Side-chain replacements in a nanobody modelled against a Nocardioides winged helix-turn-helix protein

The target was a winged helix-turn-helix domain-containing protein from Nocardioides, and the sequence used may represent a single domain of it. The site comprised the N-terminal strand, a short stretch of helix and several loops. All structures and binding effects were computed predictions, and none was measured.

Target sequence: MLAVQDVRLDPETGQVWRGDDEIRLARKELQLLRALMARPGDIVTRGELMSEVWQTSFYTSSKTIDVHLGWLRRKLGDDPRNPTLITTHRGRGLRFETHAAGRGA

Starting nanobody sequence: EVQLQASGGGLVQAGGSLRLSCAASRSLSDFIAMGWYRQAPGKQRELVASIMSDGYTFYPDSVKGRFAISRDNAENTVYLQMNSLKPEDTAVYYCNTLDSSGKRFWGQGTQVTVSS

The two are predicted to dock like this:
């Protein structure tokens, strides 16, 4: 079981929860979430995500990541204007945050 | 607060093995993840192994199949078994834990040197 903040993911069943609510994800959304939650608090590069989720090394295809991130955020209730779960680090990659915004102090 | 004591580094010939240990001052059940990072001179620190609280493990391709992370909850210790070592594995290795509030704790480094 991957568990970070109030998100849980069972790698065996593919089940995902946000708090008490089970969230249904498409296959690529699940694979994207799993890749990020396996390295909580670390930036995962767009190249790593393309290789691991879409089995390709093309950087220019990272728009696919952004589309799936948008769908994933909506399903998880993660506001893209002020995300508390998955943050975008321009030029670097994506990070699943280990705590809600403003942590580290 | 958390204190982490890393040990087990040393000099080894290419192809050899080492086992690193990281003793924590608190129960490992207090952490959502534990991991090993390494840093070679002039390079950025990089993750080489992690283990989640339920036992799920992750390895980057550079070490997959050669390194194995494990833990002993009774001894509050995290291990890194390093097999088939290569000169490019030479680095200072650091253990790290992550708690549920998102705070990371770092151990002091232990030097691993792999001679050709």
């Amino acid at each position: 079981m991957l568990a970070v903040q109030d998100v849980r993911l069972d790698p065996e069943t593919g089940q995902v929860w946000r708090g008490d609510d089970e969230i249904r994800l498409a296959r690529k959304e699940l694979q994207l979430l799993r890749a990020l939650m396996a390295r909580p608090g670390d930036i995962v590069t767009r190249g790593e995500l393309m290789s691991e989720v879409w089995q390709t090394s093309f950087y220019t295809s990272s728009k696919t990541i952004d589309v799936h991130l948008g769908w994933l955020r909506r399903k998880l209730g993660d506001d893209p204007r002020n995300p508390t779960l998955i943050t975008t680090h321009r030029g670097r990659g994506l990070r699943f945050e280990t705590h809600a915004a403003g942590r580290g102090a | 607060e958390v204190q982490l004591q890393a040990s087990g580094g040393g000099l080894v010939q290419a192809g050899g093995s080492l086992r690193l240990s990281c003793a924590a001052s608190r129960s490992l059940s207090d952490f959502i993840a534990m991991g090993w990072y390494r840093q070679a001179p002039g390079k950025q620190r990089e993750l080489v192994a992690s283990i989640m609280s339920d036992g799920y493990t992750f390895y980057p391709d550079s070490v997959k199949g050669r390194f194995a992370i494990s833990r002993d909850n009774a001894e509050n210790t995290v291990y890194l078994q390093m097999n088939s070592l290569k000169p490019e594995d030479t680095a200072v290795y650091y253990c790290n834990t992550l708690d549920s509030s998102g705070k990371r704790f770092w151990g002091q480094g232990t030097q691993v040197t792999v001679s050709s």

Numbering ran sequentially along each chain, without an antibody numbering scheme. The site included target Met1 to Val4, Pro11, Met37 to Asp42, Thr98 and His99. Each mutant was made from the running best, initially the starting nanobody, and compared with it.

Binder Arg104 to Leu, in CDR3, amounted to a large downgrade in predicted binding. The arginine had donated a hydrogen bond to the backbone of target Pro40, which the hydrocarbon side chain of leucine cannot do. The mutant could not be placed reliably on the target, suggesting that this polar contact helped to anchor the complex.

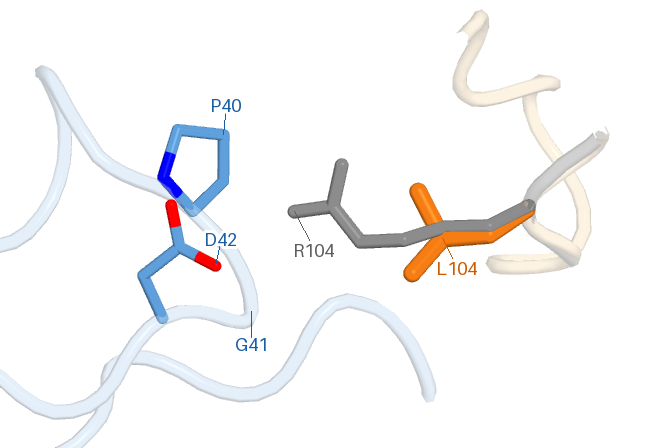
Binder Arg104 to Leu, overlaid on the earlier pose near target Pro40, Gly41 and Asp42, with the old side chain gray, the new one orange and target residues blue. Only one of the repeated predictions is pictured each time, with dashes for its possible hydrogen bonds; the text counts only contacts that most of the models share.

For binder Gly102 to Leu, also in CDR3, the prediction was binding much weakened relative to the running best. The glycine backbone had formed a hydrogen bond with target Thr98, whereas the mutant had no dependable binding position. Glycine permits close approaches and unusual backbone angles, and leucine may have interfered with either.

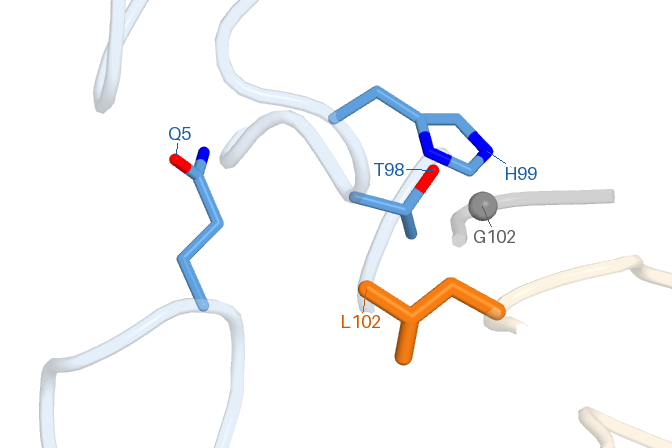
Binder Gly102 to Leu near target Gln5, Thr98 and His99.

With binder Ala33 to Phe, in CDR1, interaction with the target was predicted to be favoured. Alanine had made no consistent contact, but the phenylalanine reached target Pro40. Aromatic rings sit well against proline, and this added nonpolar contact probably accounted for the gain. The mutant became the running best.

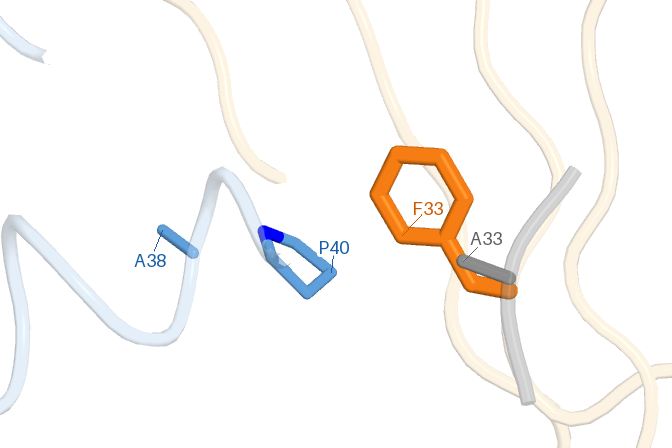
Binder Ala33 to Phe near target Ala38 and Pro40.

Binder Ser101 to Arg, in CDR3, was in summary a neutral change for predicted binding. Both serine and arginine only grazed target Thr98 and His99, so the added length and positive charge apparently found no useful partner. Ser101 was retained.

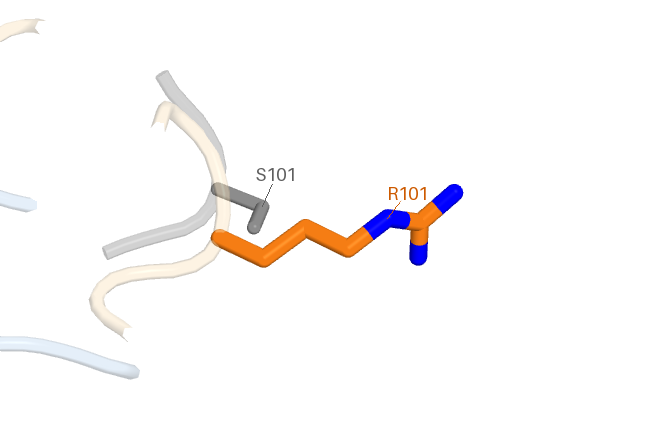
Binder Ser101 to Arg, with no target residue close enough to be drawn.

Modelling of binder Arg104 to Asn indicated severely impaired binding. The arginine's hydrogen bond to the backbone of target Pro40 gave way to an uncertain arrangement of the two chains. Asparagine can donate hydrogen bonds but is short and uncharged, so polarity alone seemed insufficient here.

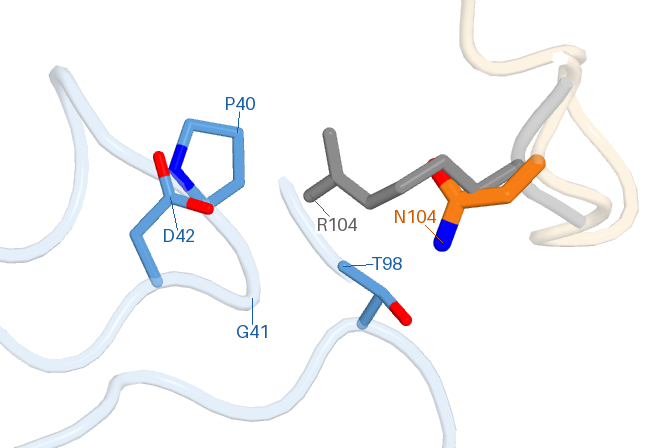
Binder Arg104 to Asn, overlaid on the earlier pose near target Pro40, Gly41, Asp42 and Thr98.

The binder with Ser50 to Asn, in CDR2, was predicted to underperform the running best by a wide margin. Serine had only brushed target Ala38, and the mutant yielded no trustworthy complex. So slight a contact did not explain the loss, although the larger amide may have crowded a confined space.

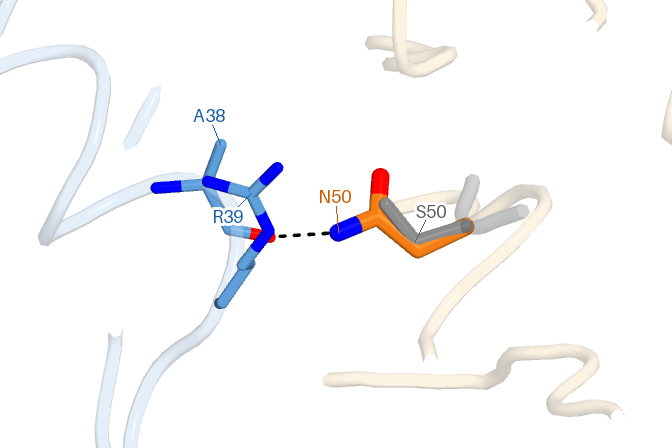
Binder Ser50 to Asn near target Ala38 and Arg39.

Binder Arg104 to Thr represented a large downgrade in modelled binding. Threonine was probably too short to reproduce the hydrogen bond to the backbone of target Pro40, and the binder's position again became uncertain. Leucine, asparagine and threonine all lack the reach and positive charge of arginine, and either property could have mattered beside target Asp42.

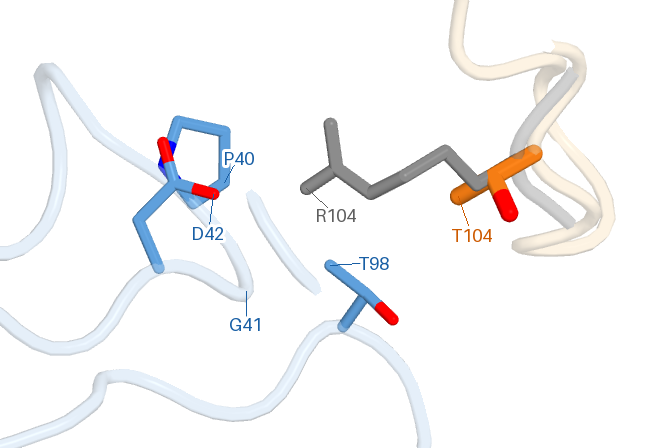
Binder Arg104 to Thr, overlaid on the earlier pose near target Pro40, Gly41, Asp42 and Thr98.

For binder Leu98 to Val, in CDR3, predicted binding was weakened relative to the running best. Leucine had rested against both target Pro40 and Thr98, while valine kept only the contact with Thr98. Being one carbon shorter, it was evidently unable to span the two. Leu98 was kept.

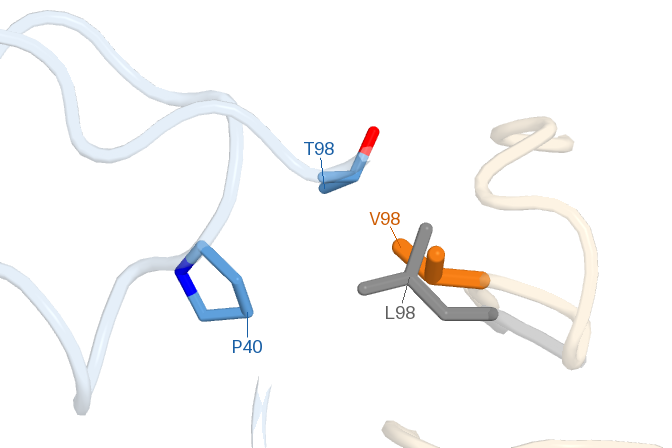
Binder Leu98 to Val near target Pro40 and Thr98.

With binder Phe33 to Ile, the modelled interaction was strongly disfavoured. The phenylalanine ring had lain against target Pro40, but no reliable placement emerged with isoleucine. Since the earlier alanine had supported a complex without that contact, its loss was unlikely to be the whole cause. The branched shape of isoleucine may also have fitted poorly.

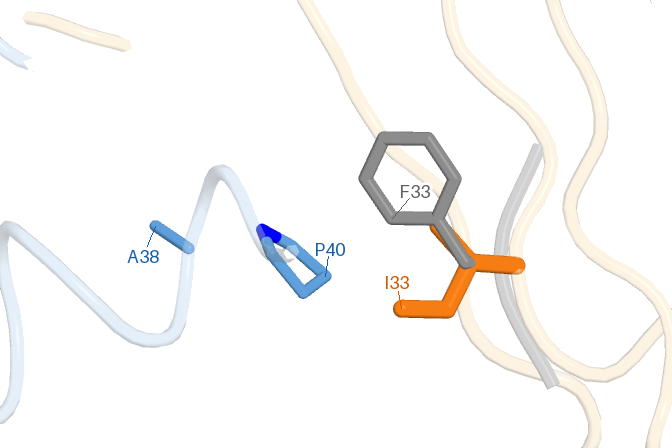
Binder Phe33 to Ile near target Ala38 and Pro40.

Overall, binder Tyr56 to Met, in CDR2, was a major predicted setback. Tyrosine had covered target Leu2 and Pro11, and the mutant's position on the target was left unresolved. A broad, rigid ring probably bridged these nonpolar residues better than a narrow, flexible chain could.

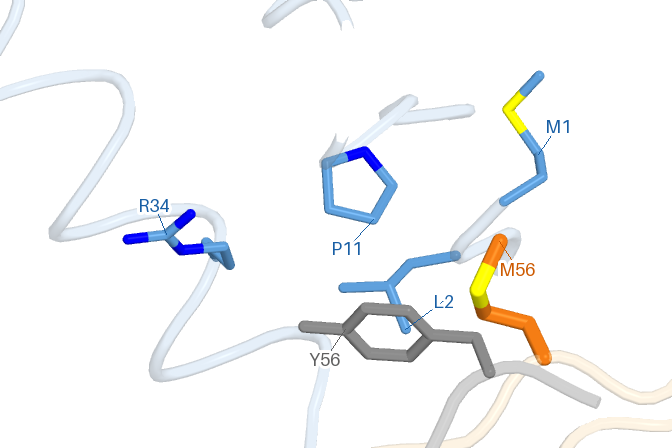
Binder Tyr56 to Met near target Met1, Leu2, Pro11 and Arg34.

The model for binder Phe58 to Met, in CDR2, showed essentially unaltered binding. Phenylalanine had contacted target Ala38 and Arg39, whereas methionine contacted Ala38 and Leu2. One contact appeared to offset the other, implying that a ring was not essential here. Phe58 stayed.

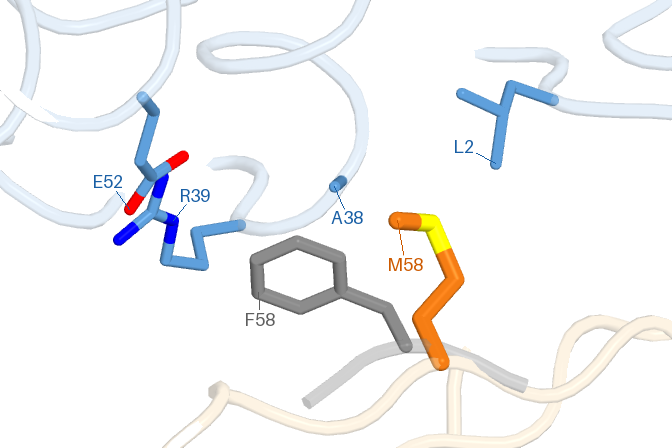
Binder Phe58 to Met near target Leu2, Ala38, Arg39 and Glu52.

The binder with Phe58 to Tyr roughly matched the running best in predicted binding. Tyrosine preserved the contact with target Ala38 and exchanged packing against Arg39 for a hydrogen bond to it. Such a bond competes with water, which may explain the lack of net benefit. The replacement was not adopted.

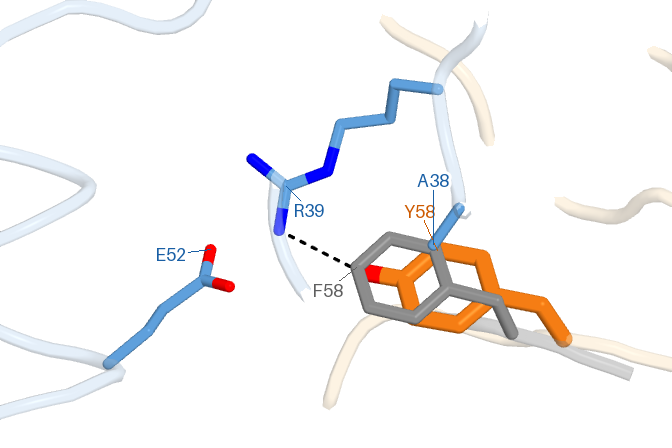
Binder Phe58 to Tyr near target Ala38, Arg39 and Glu52.

Binder Lys103 to Tyr, in CDR3, amounted to an upgrade in predicted binding. Lysine had made no persistent contact, and tyrosine came only into marginal contact with target His99. The contacts therefore did not explain the gain, which might have reflected a steadier loop or the removal of a charge. This mutant, retaining Phe33, became the running best.

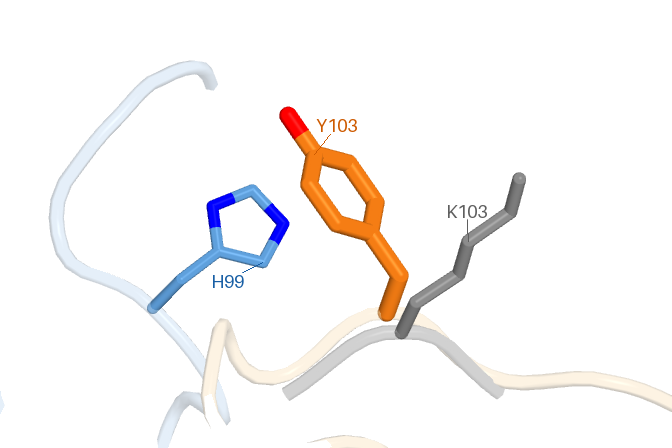
Binder Lys103 to Tyr near target His99.

For binder Met52 to Trp, in CDR2, the prediction was improved binding relative to the running best. At this stage methionine contacted only target Leu2. Tryptophan kept that contact and extended to Ala3, Val4, Met37, Ala38 and Pro40. Its large indole ring appeared well suited to this hydrophobic patch between strand, helix and loop. The replacement was carried forward with Phe33 and Tyr103.

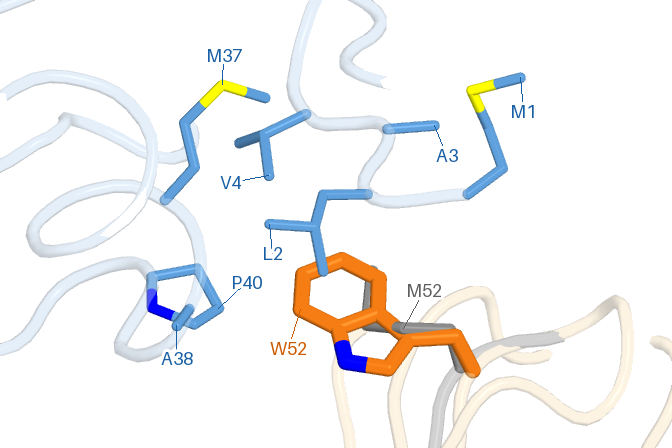
Binder Met52 to Trp near target Met1 to Val4, Met37, Ala38 and Pro40.

With binder Asp54 to Glu, in CDR2, interaction was predicted to be strongly disfavoured. Aspartate had nestled against target Met1 and formed a hydrogen bond with its backbone, whereas glutamate made only glancing contact. Because the charge was unchanged, the extra methylene probably moved the carboxylate out of position. Asp54 was retained.

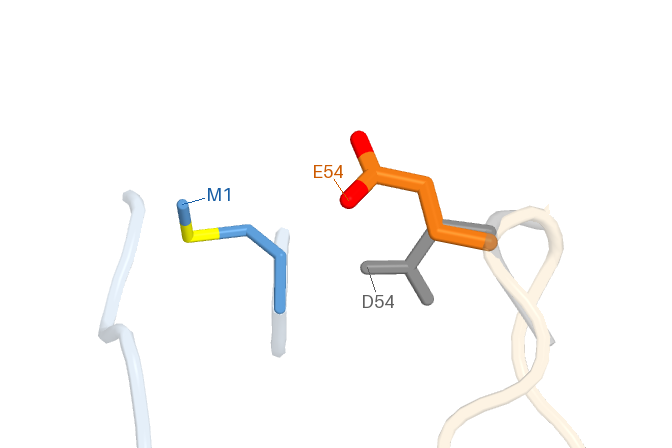
Binder Asp54 to Glu near target Met1.

Binder Ser101 to Arg, now made alongside Trp52 and Tyr103, was again a neutral change in predicted binding. Like serine, the arginine merely skimmed target Thr98 and His99, consistent with a position at the rim of the interface. The running best was unchanged.

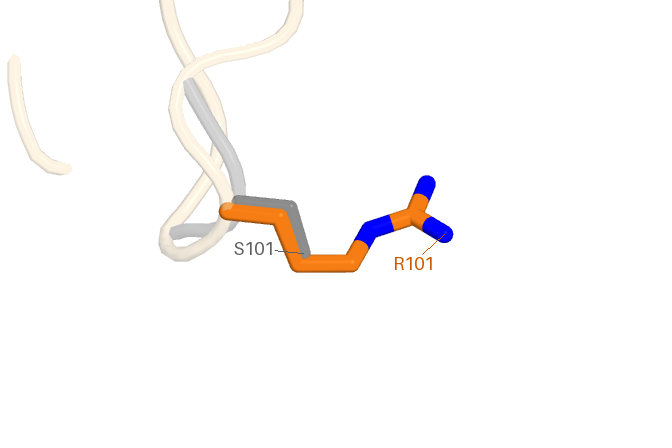
Binder Ser101 to Arg in the later background, with no target residue near enough to be drawn.

The best design overall combined Ala33 to Phe, Met52 to Trp and Lys103 to Tyr. It was predicted to bind far better than the starting nanobody, and its modelled interface was of moderate confidence.

Final nanobody sequence: EVQLQASGGGLVQAGGSLRLSCAASRSLSDFIFMGWYRQAPGKQRELVASIWSDGYTFYPDSVKGRFAISRDNAENTVYLQMNSLKPEDTAVYYCNTLDSSGYRFWGQGTQVTVSS

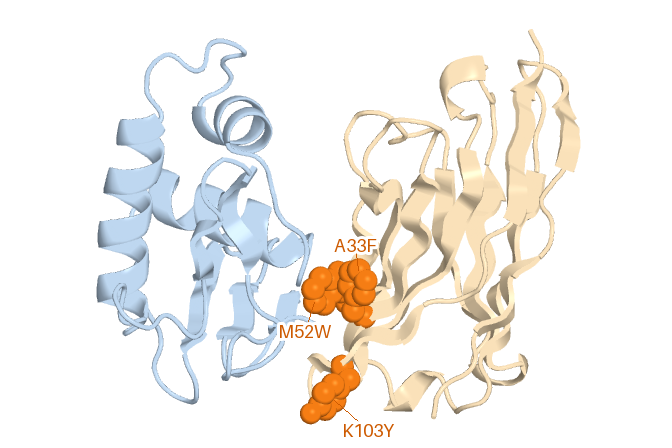
The final complex, with the target pale blue, the binder pale orange and the side chains that differ from the start shown as orange spheres.

The predictions favoured aromatic side chains over the target's nonpolar surface: binder Phe33 against target Pro40, Trp52 across the patch around target Leu2, and Tyr56 over target Leu2 and Pro11. Binder Leu98 supplied the length to bridge target Pro40 and Thr98. The favoured polar contacts were binder Asp54 with the backbone of target Met1, the backbone of binder Gly102 with target Thr98, and binder Arg104 with the backbone of target Pro40. In the final model, Arg104 also formed a salt bridge with target Asp42. Binder framework residues Tyr37 and Leu47 contacted target Asp42 and Arg39, respectively, but were not varied.

Tyrosine was preferred to lysine at binder position 103 for unclear reasons, while positions 58 and 101 tolerated the alternatives tried. The predictions argued against enlarging binder Ser50 or Gly102, lengthening Asp54, shortening Leu98, giving up the rings at positions 33 and 56, or exchanging Arg104 for a shorter, uncharged residue.